# Designing a minibinder against a DUF3592 domain

How does a small protein grip a surface that mixes opposite charges, aromatic rings and exposed backbone? The site on this target, a DUF3592 domain-containing protein from an Acidobacteriota bacterium, has acidic Asp39, Asp41 and Glu62 alongside basic Arg60 and aromatic Tyr51 and Tyr61. A binder must make up for the water it displaces from the polar groups while fitting around the rings.

Target sequence: MQKSFFRRLVDKILRRNSEDEYRKWLLRYGRVVEGRVIDADDESLNTTTIYYCYHISNVRYESSQLLTPEQGLHRAKYFPGAAVSVRFDPRYPGRAVVE

Starting binder, 92 residues: MSEALERFFERLADATDSGLFFLDPEELARELGLSVREVRRAILRVAEAYGIFAVAVPEDGDVRDLPRENQADAREFARVYREALRELRALQ

Here is the predicted structure of the unmutated complex.
Amino acid sequence: MQKSFFRRLVDKILRRNSEDEYRKWLLRYGRVVEGRVIDADDESLNTTTIYYCYHISNVRYESSQLLTPEQGLHRAKYFPGAAVSVRFDPRYPGRAVVE
Amino acid sequence: MSEALERFFERLADATDSGLFFLDPEELARELGLSVREVRRAILRVAEAYGIFAVAVPEDGDVRDLPRENQADAREFARVYREALRELRALQ
């Protein structure tokens, strides 16, 4: 199974990402928990997606985030195993963003 | 449509048994013969497309014993992945 083929088929099924005002809301009002970086993927020179985890009520959540330009200025701090500050919606803990 | 892609979505949908969802990306990657990184990306891209940012990964305990908000996430994940599977099959 080719990796690019699998990703292309998933993208074909799914809608494109859009700006998410909800993430801005989470950065201002979300509850904070400590998480960890699982992996980082530099898709281009200035484009990094991090993969991270955090725990709420003994549930491990895994998520990803395309780093903002401002976060990218400090990209070195998002290495695998690094601690990160995660803001989440206490009503839906799977809705989260990294500071 | 690829059989591996269909099995991927079937496993995601099956994780919604009893309306609750837990899935281990490492176990799924082993089952499908894919890299864990690719599987993680695929799971999260499906979730993001439906307005959910994260997935729950089981570590211990019974999901039914979890607080209500964690169970709400599990039900929402179940709905999303069932819909994604239906959309995949409709493309065929």
């Amino acid at each position: 199974m080719q990796k690019s083929f699998f990703r292309r088929l998933v993208d074909k099924i799914l809608r494109r990402n859009s700006e998410d005002e909800y993430r801005k809301w989470l950065l201002r009002y979300g509850r904070v928990v400590e998480g960890r970086v699982i992996d980082a993927d530099d898709e281009s020179l200035n484009t990094t997606t991090i993969y991270y985890c955090y725990h709420i009520s003994n549930v491990r959540y895994e998520s990803s985030q395309l780093l903002t330009p401002e976060q990218g200025l400090h990209r070195a701090k998002y290495f695998p195993g690094a601690a990160v500050s995660v803001r989440f919606d206490p009503r839906y803990p799977g809705r989260a963003v990294v500071e | 449509m690829s059989e591996a892609l269909e099995r991927f979505f079937e496993r995601l949908a099956d994780a919604t048994d009893s309306g609750l969802f837990f899935l281990d990306p490492e176990e799924l990657a082993r089952e499908l013969g894919l890299s864990v990184r690719e599987v993680r990306r695929a799971i999260l891209r499906v979730a993001e497309a439906y307005g959910i940012f994260a997935v729950a990964v089981p570590e211990d305990g019974d999901v039914r014993d979890l607080p209500r908000e964690n169970q709400a996430d599990a039900r929402e994940f179940a709905r999303v992945y069932r819909e994604a599977l239906r959309e995949l099959r409709a493309l065929q």

All structures and binding outcomes here are computed predictions, and none comes from an assay. Each variant is built on and compared with the baseline, the best design so far. Mutations are always in the binder, and target residues are identified as such.

## Tyr50Pro and Pro67His

How would you describe the impact of Tyr50Pro and Pro67His on binding?

Result: Negative, most likely, and the baseline stays. Tyr50, in helix 3, has no steady target contact in the baseline, while loop residue Pro67 rests against target Ser57. The variant has no reliable docked structure. Proline lacks a backbone NH and may disrupt the helix, but either mutation could be responsible.

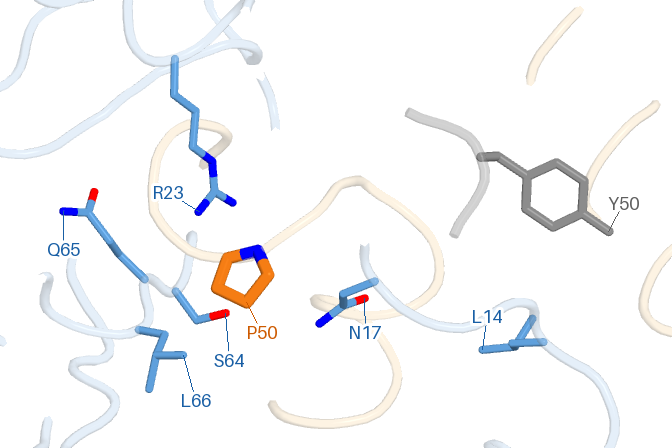
Tyr50Pro overlaid on the baseline pose near target Leu14, Ser64 and Leu66, with the old side chain gray, the new one orange and target residues blue. Here and below, any dashes link polar atoms that lie close in one sampled model; only those that persist from model to model count as bonds in the text.

## Arg41Tyr, Ala42Ile, Val57Asp and Pro67Leu

Do these mutations reduce the binder's affinity for the target?

Result: Yes, predicted affinity falls sharply, so none is kept. In the baseline's helix 3, Arg41 forms a salt bridge with target Asp41 and a hydrogen bond with target Tyr51, and Ala42 touches target Phe6. Val57, in strand 1, pairs its backbone with target Arg60, and Pro67 meets target Ser57. The variant cannot be placed with confidence. Tyrosine cannot replace the salt bridge and aspartate favors strands poorly, both plausible contributors.

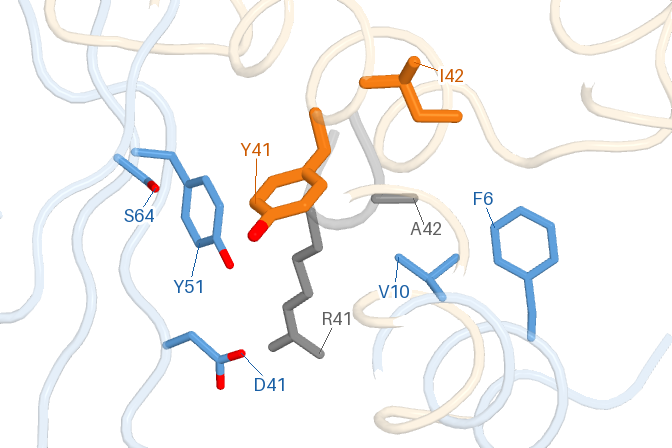
Arg41Tyr and Ala42Ile overlaid on the baseline pose, with target Phe6, Asp41 and Tyr51.

## Leu44Phe

Does the Leu44Phe variant enhance binding to the target?

Result: Yes, it enhances predicted binding and becomes the baseline. Leu44, in helix 3, lies against target Tyr51, Ser63 and Ser64. Phenylalanine keeps those contacts and also reaches target Glu62, probably because its broad ring covers more of the strand surface. Binder Arg40 now packs against target Tyr51 and binder Pro25 against target Glu62, although binder Arg37 loses its hydrogen bond to the backbone of target Ala40.

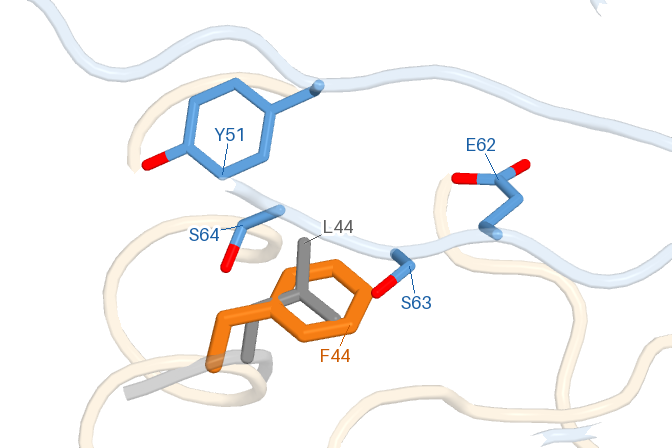
Leu44Phe with the old binder overlaid on the new pose, beside target Tyr51, Glu62, Ser63 and Ser64.

## Pro25Glu, Leu66Ala and Glu87Tyr

What impact do these mutations have on binding?

Result: Strongly negative, most likely, and the baseline is unchanged. Before mutation, Pro25 in helix 2 touches target Glu62, loop residue Leu66 touches target Val59, and Glu87 in helix 4 forms a salt bridge with target Arg8. No dependable pose emerges afterward. The variant may suffer from placing acid beside acid, shortening a hydrophobic contact or removing a charge pair.

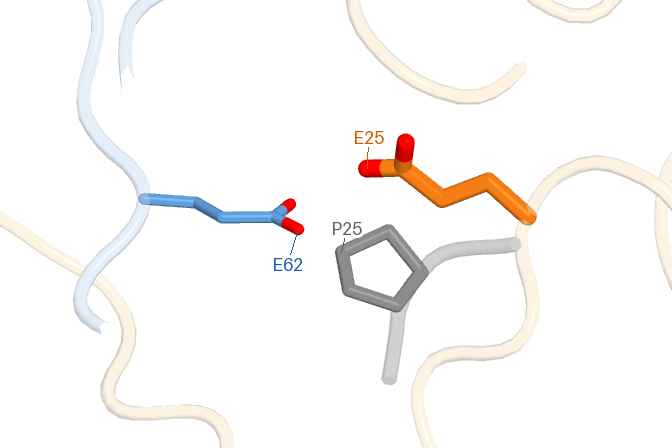
Pro25Glu beside target Glu62.

## Ala54Tyr, Val55Lys and Val57Lys

Do these mutations reduce affinity?

Result: No, predicted affinity increases, and all three enter the baseline. Lys55 and Lys57 preserve strand 1's backbone hydrogen bonds to target Glu62 and Arg60, respectively. Lys55 adds a salt bridge with target Glu62, though it also approaches the like charge of target Arg60. In the preceding loop, Tyr54 only grazes the target, losing alanine's packing and backbone hydrogen bond with target Gly94. Binder Arg37 gains a salt bridge with target Asp41. The new charge pairs may outweigh the losses, but no mutation can be credited alone.

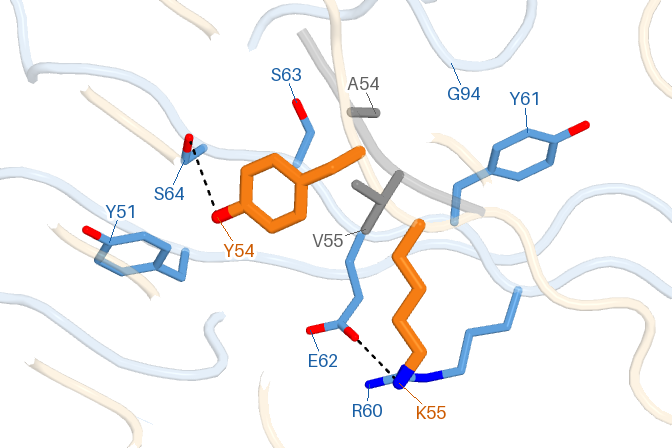
Ala54Tyr and Val55Lys near target Arg60, Glu62, Ser63 and Gly94.

## Phe44Leu and Glu48Leu

Does this variant enhance binding?

Result: No, it greatly reduces predicted binding and is dropped. In this baseline Phe44 covers target Thr49, Ser64, Gln65 and Leu66, of which leucine retains only Ser64. Position 48, also in helix 3, makes only glancing contact with either side chain. The binder shifts, and its Lys55 loses the backbone bond to target Glu62. Reduced packing and weaker strand pairing may contribute, but the loss cannot be assigned to Phe44Leu alone.

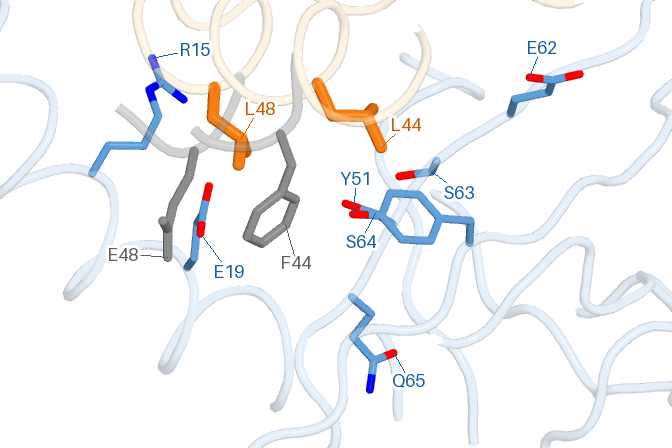
Phe44Leu and Glu48Leu with target Arg15, Tyr51, Ser64 and Gln65.

## Phe21Ser

How would you describe the impact of Phe21Ser on binding?

Result: Very negative, most likely, so Phe21 stays. This loop residue has no steady contact with the target, yet the serine variant yields no credible complex. Interface contacts do not explain this. The ring may support the binder's own fold, a job that a small polar side chain would do poorly.

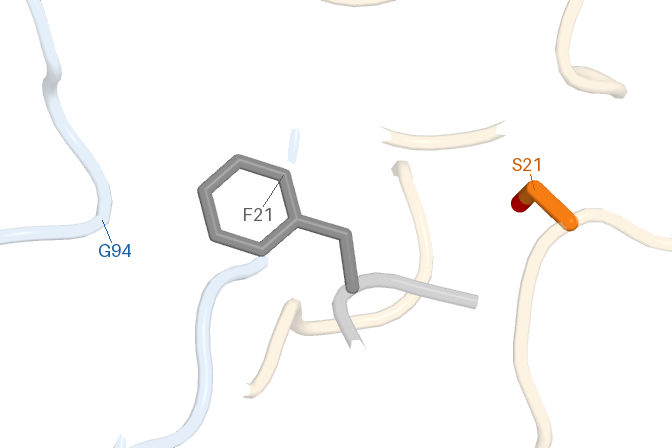
Phe21Ser overlaid on the baseline pose, with target Gly94.

## Phe53His and Lys55Val

Do these mutations reduce affinity?

Result: No, modelled affinity rises, and both are carried forward. Val55 gives up lysine's salt bridge but still packs against and pairs backbones with target Glu62. Valine suits a strand and removes a positive charge near target Arg60, which may compensate. Loop residue Phe53 touches target Gly94 and Arg95, whereas His53 has no steady contact in this model. The contacts do not settle which mutation helps.

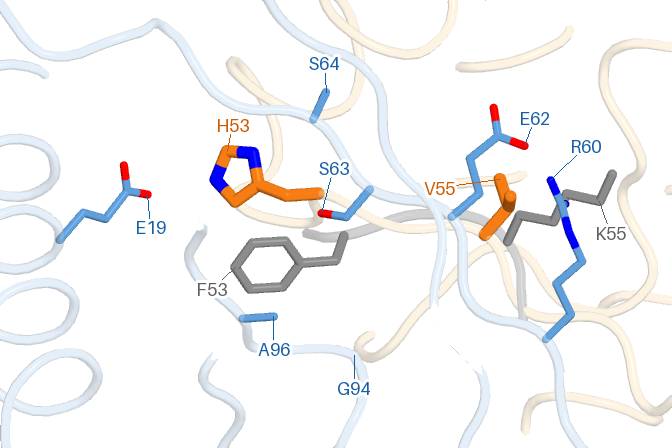
Phe53His and Lys55Val near target Arg60, Glu62, Gly94 and Arg95's neighbor Ala96.

## Leu20Ile, Tyr54Ala, Lys57Val and Asn70Asp

Does this variant enhance binding?

Result: Yes, binding is predicted to improve, making this the new baseline. Ala54 keeps tyrosine's contact with target Gly94 but not with target Ser63, and Val57 keeps the backbone bond to target Arg60. Loop residue Ile20 newly brushes target Gly94, while position 70 in helix 4 has no steady contact before or after. Binder His53 now settles against target Gly94, and binder Arg37 regains its bond to the backbone of target Ala40. A closer loop fit is a possible explanation, though the mutations are not tested separately.

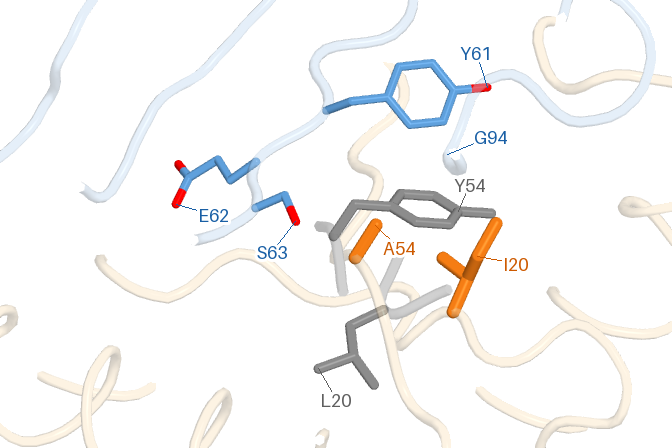
Tyr54Ala and Leu20Ile with target Tyr61, Glu62, Ser63 and Gly94.

## Ala49Val, Ala54Asp, Glu59Lys and Leu66Glu

What impact do these mutations have on binding?

Result: Strongly negative, most likely, and none is retained. Loop residue Glu59 hydrogen-bonds to target His55 and the backbone of target Asn58. Lys59 loses both bonds and lies against target Arg60. Asp54 loses alanine's contact with target Gly94, Glu66 loses leucine's contact with target Val59, and Val49 in helix 3 only skims the target. The pose moves. Putting charges at nonpolar contact points may be part of the cost.

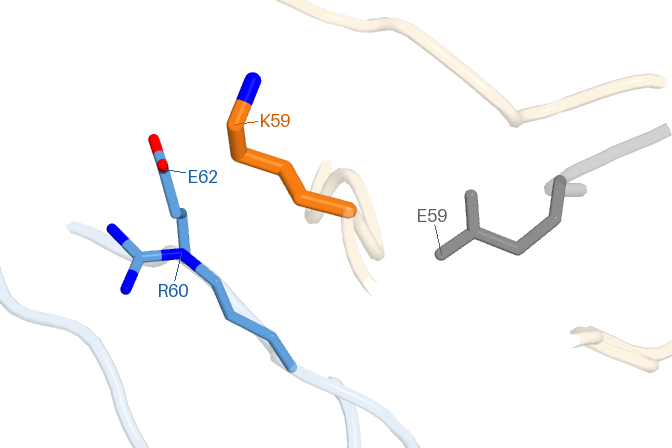
Glu59Lys with the old binder overlaid on the new pose, near target Arg60 and Glu62.

## Arg40Val, Arg41Tyr, Pro58Ile and Pro67Ala

Do these mutations reduce affinity?

Result: Yes, predicted affinity drops steeply, and the baseline stands. In helix 3, Arg40 packs against target Ile38 and Tyr51 and forms a salt bridge with target Glu62, while Arg41 pairs with target Asp41. Pro58 lightly touches target Asn58 and Val59, and Pro67 rests on target Pro93. The variant has no trustworthy pose. Removing positive charges that face an acidic patch is a likely cause, although losing the rigid prolines could also matter.

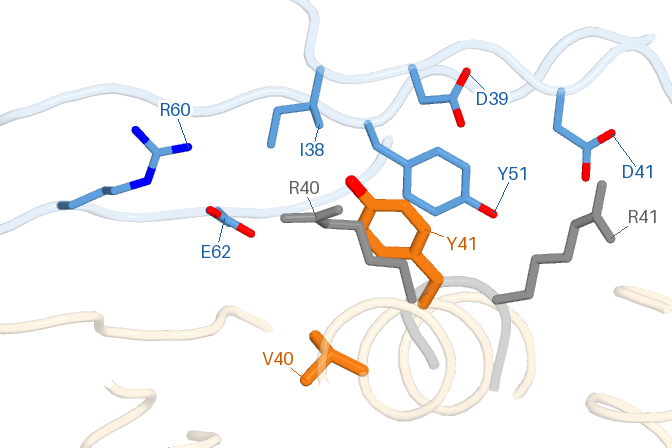
Arg40Val and Arg41Tyr with target Ile38, Asp41, Tyr51 and Glu62.

## Phe44Leu and Asp65Arg

Does this variant enhance binding?

Result: No, predicted binding is essentially unaltered, so the baseline is kept. Leu44 makes only light contact where phenylalanine packs against target Tyr51, Ser63 and Ser64. Loop residue Arg65 still touches target Asn58 but lacks aspartate's hydrogen bond to it. The contacts do not explain why these losses cost so little. The advantage of Phe44 may depend on the surrounding design, or Arg65 may offset its removal.

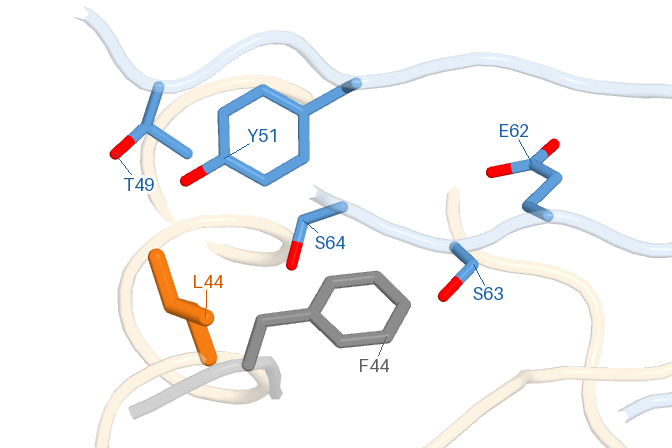
Phe44Leu beside target Thr49, Tyr51, Ser63 and Ser64.

## Arg40Glu and Pro67Phe

How would you describe the impact of these mutations on binding?

Result: Very negative, most likely, and both are discarded. Arg40Glu reverses the charge that pairs with target Glu62, and Pro67Phe puts a bulky ring where proline meets target Pro93. No convincing complex is predicted. Repulsion from target Glu62 is a reasonable inference, but both variants that replace Arg40 also replace Pro67, so their roles remain entangled.

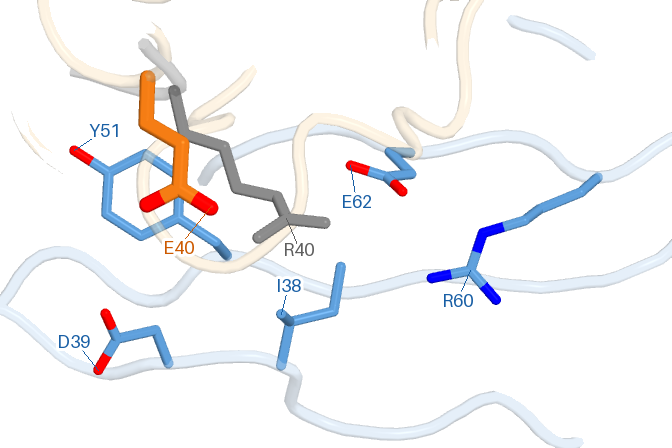
Arg40Glu overlaid on the baseline pose, with target Asp39, Tyr51, Arg60 and Glu62.

## Glu59Ser

Does Glu59Ser reduce affinity?

Result: No, predicted affinity holds steady, and Glu59 remains in the baseline. Serine loses the hydrogen bond to target His55, but keeps the packing and backbone pairing with target Asn58 and adds a side-chain bond to that residue's backbone. Binder Asp60 and Asp65 lose their hydrogen bonds to target Asn58. These exposed bonds may be worth little because water can replace them.

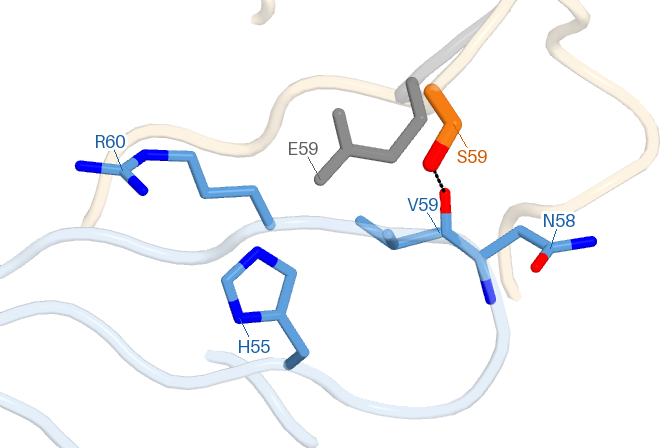
Glu59Ser near target His55, Asn58 and Arg60.

## Glu59Asn

Does the Glu59Asn variant enhance binding?

Result: No, modelled binding is about the same, and the baseline is unchanged. Asparagine also keeps the packing and backbone pairing with target Asn58. The bond to target His55 disappears, as do those from binder Asp60 and Asp65 to target Asn58. Together with serine, this suggests that position 59 does not need a negative charge.

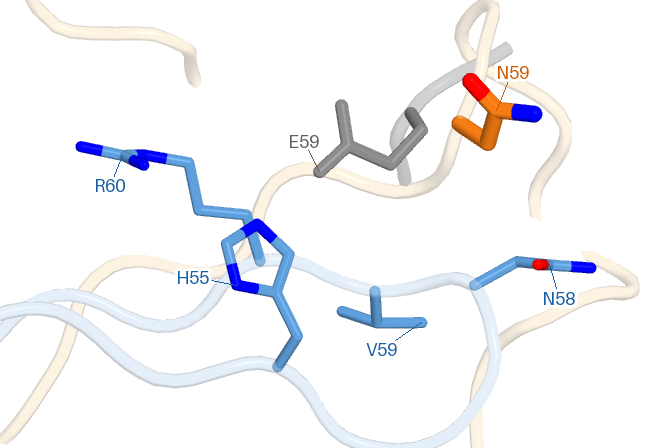
Glu59Asn near target His55, Asn58 and Arg60.

## Glu10Ala, Ile20Arg and His53Phe

What impact do these mutations have on binding?

Result: Strongly negative, most likely, so the baseline stays. Here His53 packs against target Gly94 and Arg95, hydrogen-bonds to the latter, and makes a backbone bond to target Ser63. Phenylalanine, which lacks histidine's ring nitrogens, keeps only faint contact. Ala10 in helix 1 and Arg20 lose slight contacts with target Arg8 and Gly94, respectively, and the binder shifts. The lost histidine bonds may matter, as may a new charge beside Phe21 that could disturb the fold.

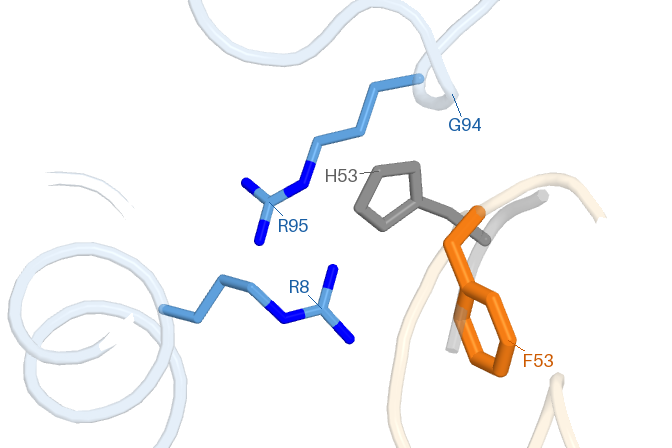
His53Phe with target Arg8, Gly94 and Arg95.

## The final design

The best design comes from the Leu20Ile, Tyr54Ala, Lys57Val and Asn70Asp variant. It has a confidently modelled interface and is predicted to bind far better than the start. With positions 54, 55 and 57 back to their original residues, its net mutations are Leu20Ile, Leu44Phe, Phe53His and Asn70Asp.

Final sequence: MSEALERFFERLADATDSGIFFLDPEELARELGLSVREVRRAIFRVAEAYGIHAVAVPEDGDVRDLPREDQADAREFARVYREALRELRALQ

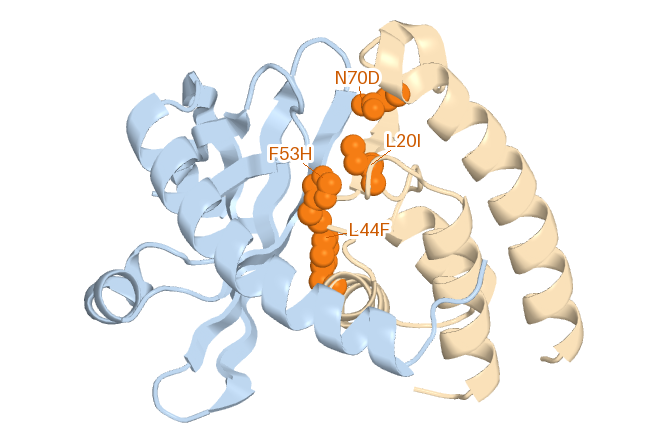
The whole final complex, with the target pale blue, the binder pale orange and side chains that differ from the start as orange spheres.

## What this target wants from a binder

The predictions favor a helix that presents arginines at binder positions 37, 40 and 41 to target Asp39, Asp41 and Glu62. Beside them, phenylalanine at 44 covers target Tyr51, Ser63 and Ser64. It is the only mutation to improve predicted binding on its own, though leucine is tolerated in one later combination.

They also favor a binder strand whose positions 55 and 57 pair backbones with target Glu62 and Arg60. Valine suits both, and lysine is tolerated. The best model places polar His53 and small Ala54 at the target's Gly94 loop, with nonpolar Leu66 and Pro67 against target Val59 and Pro93. Position 59 accepts glutamate, serine or asparagine.

The predictions argue against removing Arg40 or Arg41, putting acids at 25, 54, 57 or 66, placing proline at 50, or replacing Pro67, although all these warnings come from combined mutations. The most direct warning concerns Phe21, where serine alone sharply weakens predicted binding even though the ring has no steady contact with the target.